# A minibinder against a bacterial ATPase, side chain by side chain

The starting design is an 88-residue helical minibinder with a loop at its N-terminus. It has no well-defined position on its target, a bacterial ATPase (possibly just one domain of it).

Target sequence: MYDKVNWPERYDPMTSAIYALNDIDVKAPPEVVWKLLVDAENWSSYFPPEDQVKILGGELELALGTQYSRVTVGFPMSLRVTEHKPFNRLSWETFVDGDETGSSAYHGWVITPTDDGCHVLSEETQQGPFFLEELGRKNPGALYRYHQDWVERLARAAEAEAAPRPA

Starting design: MKRYYFDDEDDDLSYLEKLYLIKEDAEEDLGDDKSDDVKAFFDMVDDVIEKAENGEYTDDMTDYKNMFLLFAIYLLRKLKEKKERRKQ

All structures and effects here come from computation, and none from experiment. Each design mutates the reference, meaning the best binder so far, and is compared with it. Residues belong to the binder unless marked as the target's.

## The N-terminal loop and the start of helix 3

What does F6Y do in the N-terminal loop?

Result: A predicted gain, and this design becomes the reference. The binder now settles into a defined pose, although Y6 only grazes target G141 and R145. The added hydroxyl makes the ring more polar, but such faint contacts do not explain the improvement.

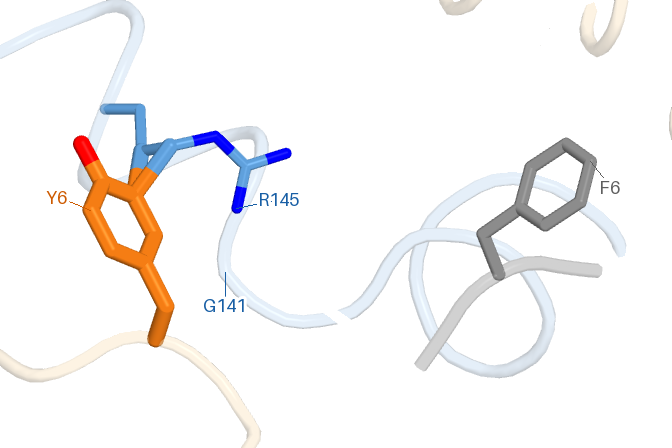
F6Y near target G141 and R145, with the old side chain gray, the new one orange and target residues blue. In every panel, a dashed line is a polar contact in that particular model; the text counts only contacts that most of the models share.

How does Y64D, in helix 3, fare?

Result: It ranks worse and is dropped. Y64 rests against target P49, V73, Y146 and D149, and hydrogen-bonds to that aspartate. With D64, the placement becomes uncertain. A short carboxylate probably cannot cover the nonpolar patch, and it would bring negative charge toward an acidic partner.

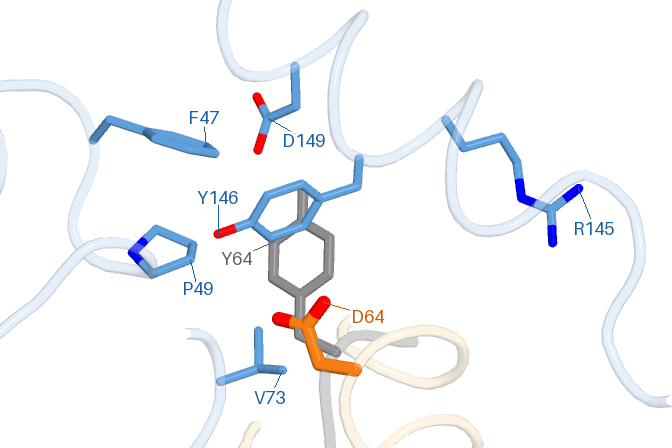
Y64D with target P49, V73, Y146 and D149.

What about reversing a charge with D60R?

Result: The mutation is predicted to improve binding and is carried forward. D60 sits near the like charge of target D149, whereas R60 packs against it and forms a salt bridge. That may help in this setting, but arginine also approaches the positive target R153. The pose shifts too, taking L75 off target D99, so charge need not be the whole explanation.

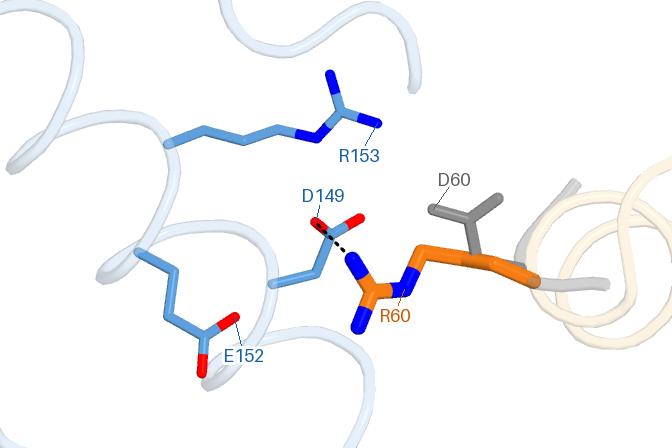
D60R beside target D149, E152 and R153.

## Helix 3 and the target's phenylalanines

What happens with N66I + F71W + L75M?

Result: A large predicted gain makes this the new reference. N66 has no consistent partner, while I66 meets target N139. F71 lies against target F75, F130, E134 and L135; W71 keeps both phenylalanines and trades the others for target P76. Position 75 moves from those phenylalanines to target G98.

As the pose shifts, K18 gains a hydrogen bond to target N139, while F68 and L70 lose contacts. Tryptophan's broad ring plausibly suits this aromatic surface, but no single mutation can take the credit.

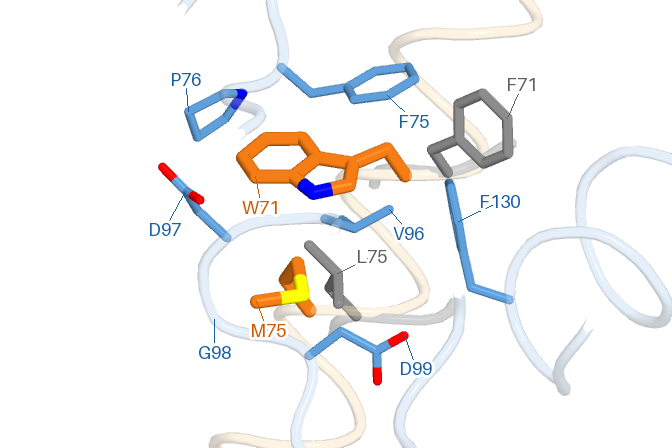
F71W and L75M near target F75, P76, G98 and F130.

How does Y6F + R60G + W71Y + M75Q compare?

Result: It ranks far worse and is discarded. The reference has Y6 on target Y19, R60 paired with target D149, W71 on the phenylalanine patch and M75 on target G98. The mutant has no dependable pose. A smaller ring at 71 or a helix-weakening glycine at 60 could contribute, but the effects cannot be separated.

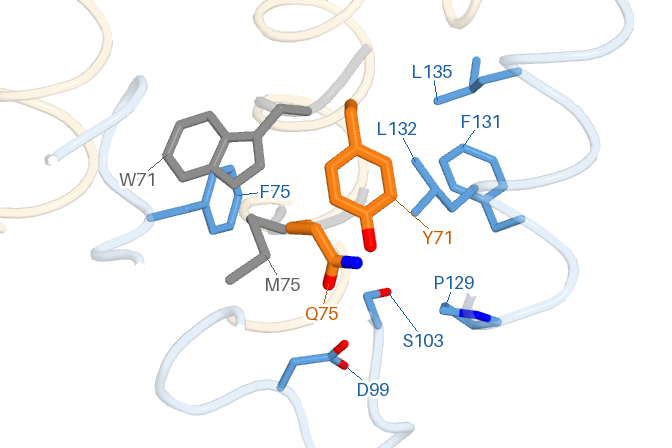
W71Y and M75Q with target F75, D99, F131 and L135.

## The loop and the edge of the interface

Does E9D make a difference?

Result: The ranking is essentially unchanged, so the reference stays. Neither acid holds a lasting contact with the target, which may be why a shorter side chain matters little. Elsewhere, Y74 picks up target P129.

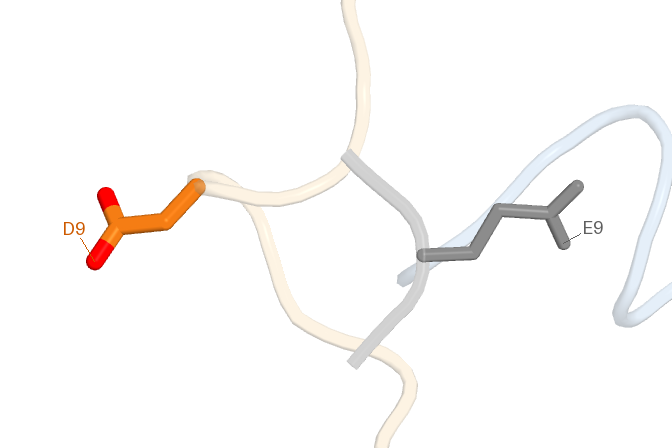
E9D, with no target residue close enough to draw.

And R3K, which swaps one basic residue for another?

Result: It ranks about level and is not adopted. R3 has no regular partner, while K3 leans on target Y19. Lysine's hydrocarbon stem can lie against a ring, but the added contact brings no clear predicted benefit.

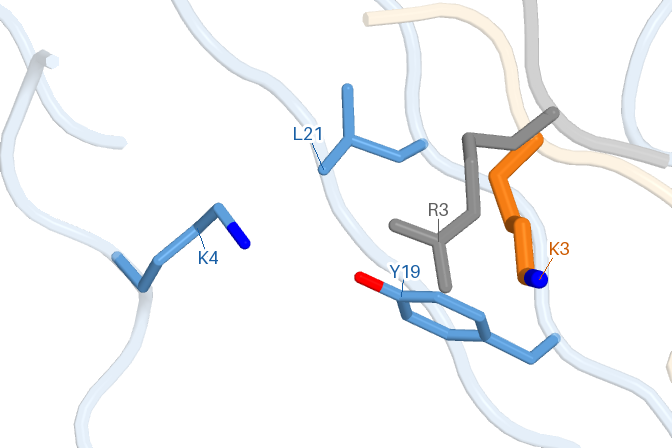
R3K near target K4, Y19 and L21.

What comes of D7I + E9D + D37E + R60E?

Result: The combination ranks better and takes over as the reference. Position 7 goes from no stable contact to brushing target K138, N139 and P140. Positions 9 and 37 stay unengaged. E60 gives up arginine's salt bridge and puts a like charge near target D149, so that bridge is evidently dispensable.

The pose shifts, returning F68 to target F75 and L70 to target E134, while Y5 leaves target I18 and D11 leaves target P140. Better seating of helix 3 may outweigh the charge mismatch, though the mutation responsible is unknown.

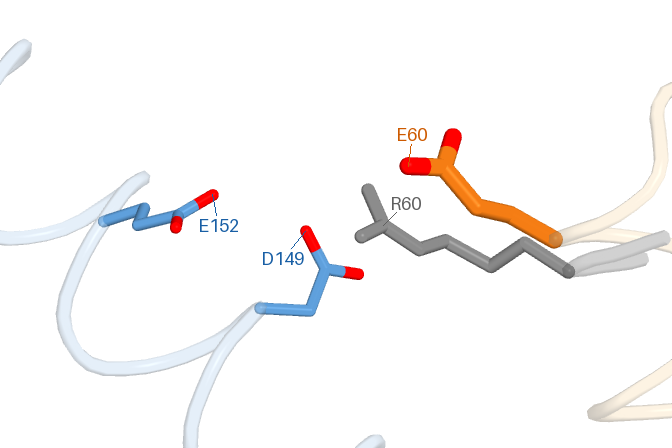
R60E next to target D149 and E152.

What is the effect of Y5A?

Result: A predicted loss, leaving the reference in place. Y5 lies against target K138, whereas A5 merely skims target L21. A large ring may help position the loop in a way a methyl group cannot, whether or not that particular lysine contact matters.

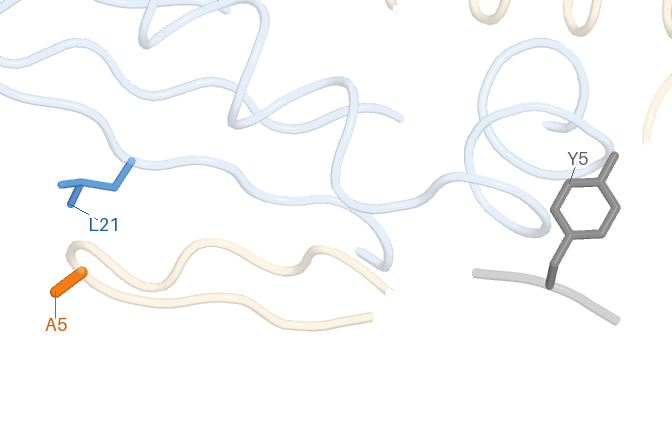
Y5A with target L21.

Where does Y5R + I7S + G31A + W71F land?

Result: It is predicted to impair binding and is set aside. R5 leaves target K138 for target A17 and Y19, and hydrogen-bonds to the backbone of target P13, S16 and Y19. S7 swaps isoleucine's glancing contacts for a hydrogen bond to the target G136 backbone. Position 31 stays unengaged.

In the reference, W71 now spans target T72, F75, M77, F130, F131 and L135. F71 loses the last two and adds target V96, while the shifted pose takes M67 off target V73 and A142. The loop's new hydrogen bonds may not repay this lost nonpolar packing.

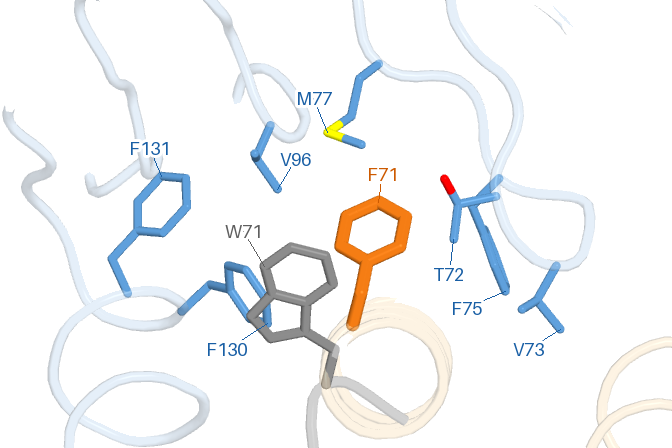
W71F among target T72, F75, M77, V96, F130 and F131.

## Helix 3 and the target's charged residues

What does D63E + I73N + R77Y do?

Result: It ranks far worse and is not kept. In the reference, D63 forms a salt bridge with target R145, I73 packs against target E134, and R77 pairs with target E133 and E134. The mutant cannot be placed reliably. E63 keeps its charge, but N73 is polar and Y77 is neutral, so weakened contact with the glutamates is one possible cause.

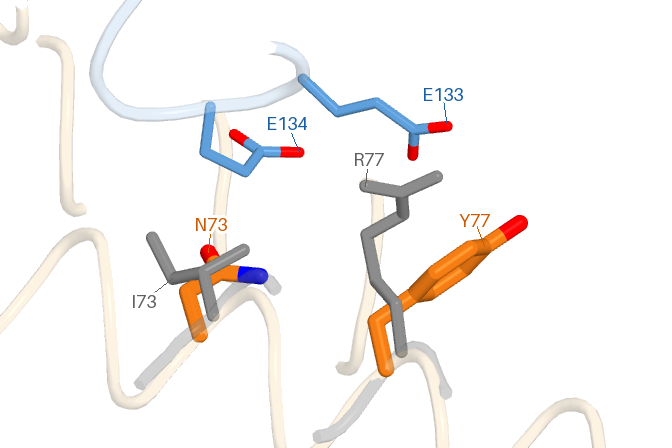
R77Y and I73N beside target E133 and E134.

What if the only change is Y74G?

Result: A large predicted loss, so Y74 stays. The tyrosine hydrogen-bonds to target D99 and packs against target P129, F130, E133 and E134. With glycine, no clear pose emerges. Removing the side chain probably costs both the packing and the polar link, and glycine may also loosen the helix.

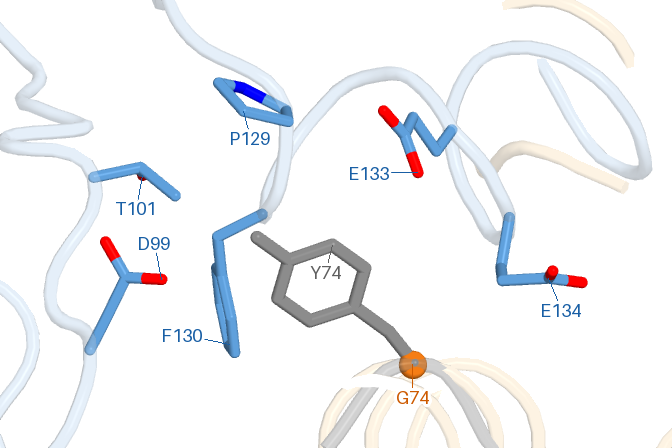
Y74G with target D99, P129, F130, E133 and E134.

How does Y5F + Y6R + D63N + R77Q perform?

Result: This set is predicted to impair binding severely and is dropped. In the reference, Y5 rests on target K138 and Y6 lightly touches target R137, K138 and P140. The mutant's position is unresolved. Neutral amides at 63 and 77 cannot make salt bridges to target R145 or the glutamate pair, and R6 would add positive charge near basic residues. Any of these might contribute.

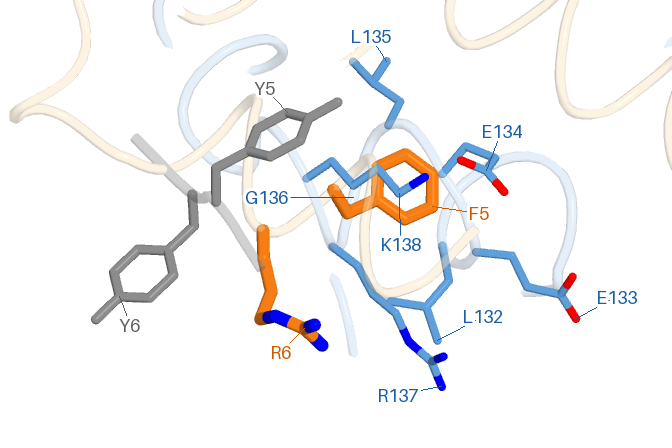
Y5F and Y6R near target G136, R137 and K138.

What follows from Y64F, which removes just a hydroxyl?

Result: The design ranks far worse, and the reference holds. Y64 packs on target P49 and Y146 and hydrogen-bonds to target D149. F64 lacks that bond and, in a different pose, meets target L143 and Y146. Together with Y64D, this suggests that the site needs both a ring and a hydrogen-bond donor, the latter perhaps fixing the helix's alignment.

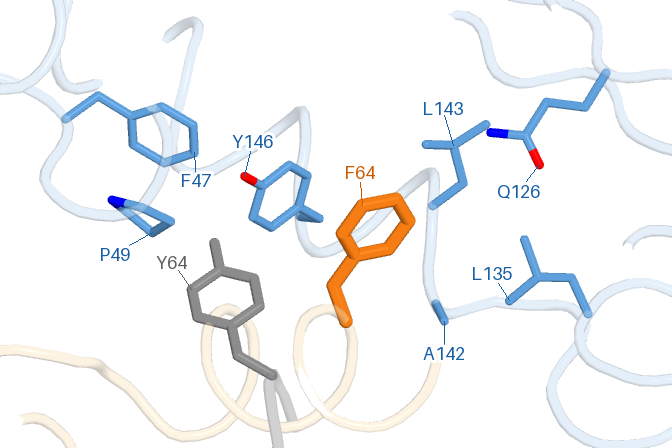
Y64F among target P49, L143 and Y146.

## Position 5 and the face of helix 3

What does Y5F do by itself?

Result: There is no clear predicted change, and the reference stays. F5 loses the contact with target K138, while D10 gains packing on target P140, a hydrogen bond to the target G141 backbone and a salt bridge with target R145. These may compensate. Set beside Y5A, the outcome suggests that the ring matters more than its hydroxyl. Y5F alone also fails to account for the loss in the earlier set containing it.

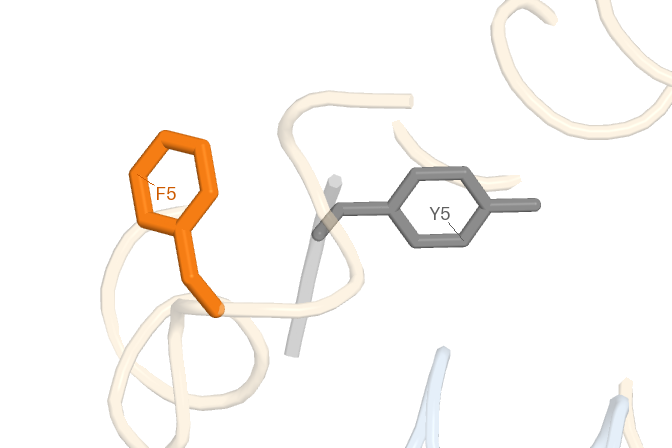
Y5F, with no target residue within drawing distance.

How about Y5H + L70Q + Y74N?

Result: A large predicted loss, and none of the mutations is retained. In the reference, Y5 touches target K138, L70 packs on target E134, L135 and K138, and Y74 reaches target D99 and F130. The mutant has no convincing pose. Polar amides probably replace the leucine and tyrosine surfaces poorly. That agrees with Y74G, though this design isolates no single cause.

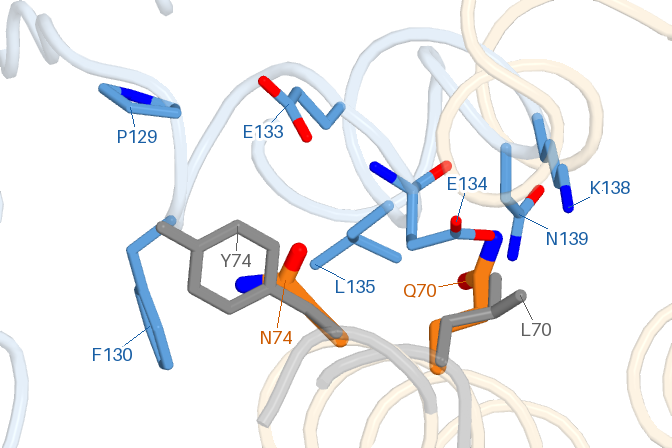
Y74N and L70Q near target F130, E134, L135 and K138.

What happens when A72I adds bulk?

Result: It ranks far worse, so alanine stays. A72 just reaches target F75, yet the larger I72 makes no lasting contact. The pose shifts: D63 and I66 find target N139, but D25 loses its salt bridge to target K138 and M67 leaves target Y146. The branched side chain may disturb how the helix folds or sits.

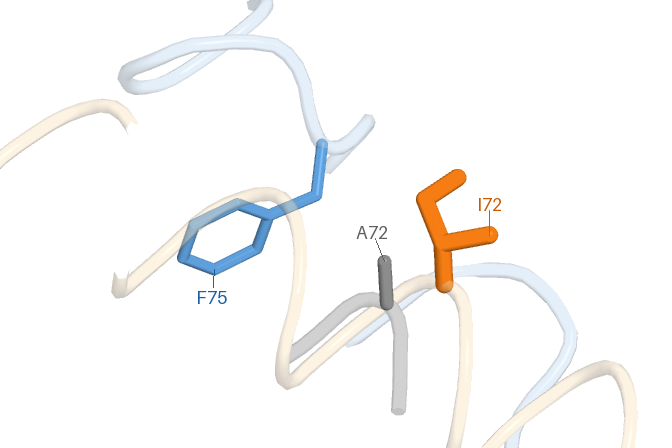
A72I beside target F75.

What does introducing a charge with M75K do?

Result: The design ranks about even, and M75 is kept. Both side chains pack on target F130, and K75 adds a hydrogen bond to the target G98 backbone. Lysine's long stem presumably stands in for methionine, with the extra bond offering no clear advantage.

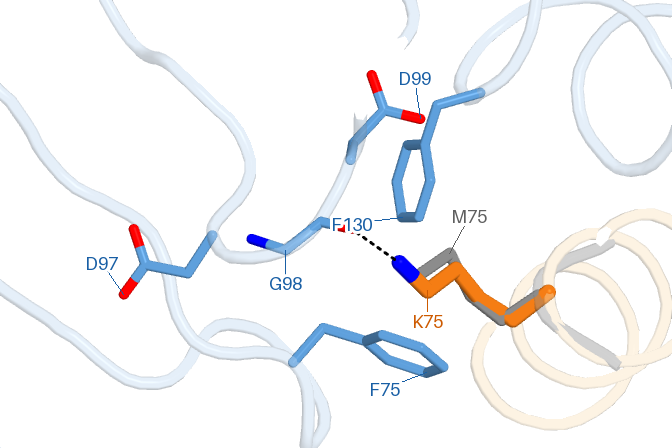
M75K near target G98, D99 and F130.

## What this target wants from a binder

The best design is the reference produced by D7I + E9D + D37E + R60E, which also carries F6Y + N66I + F71W + L75M. It ranks far better than the start, and its interface is predicted with confidence.

Final design: MKRYYYIDDDDDLSYLEKLYLIKEDAEEDLGDDKSDEVKAFFDMVDDVIEKAENGEYTDEMTDYKIMFLLWAIYMLRKLKEKKERRKQ

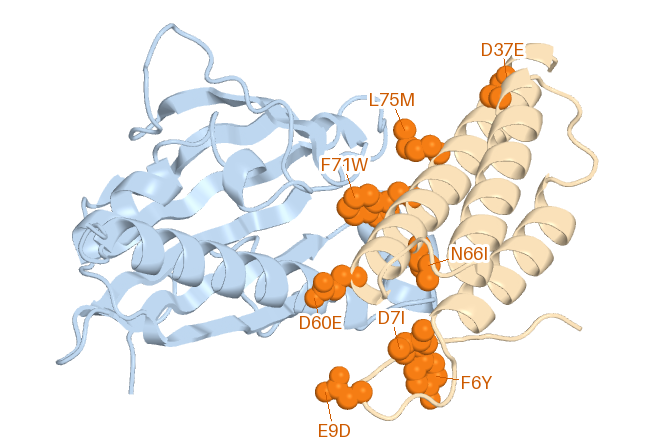
The whole final complex, with the target pale blue, the binder pale orange and side chains that differ from the start as orange spheres.

The predictions favor an interface carried by helix 3. Single mutations most clearly support tyrosine at 64, bonding to target D149, and a substantial side chain at 74, where tyrosine covers target F130 and reaches target D99. Between them, M67, F68, L70 and W71 form a nonpolar face against target V73, F75, F130 and L135. Tryptophan is the favored ring at 71, though it is only ever tested alongside other changes.

Around that face, the modelled complex pairs D63 with target R145, D25 with target K138, R77 and K78 with target E133, and K82 with target E100. Support for keeping D63 and R77 comes only from combined mutations, and the other pairs are untested. Position 60 needs no salt bridge, 75 accepts methionine or lysine, and 3 and 9 tolerate conservative swaps. In the loop, the predictions favor an aromatic ring at 5 and tyrosine over phenylalanine at 6.

They argue against removing the hydroxyl at 64, stripping the side chain at 74, placing a bulky branched residue at 72, or trading helix 3 packing for extra hydrogen bonds in the loop.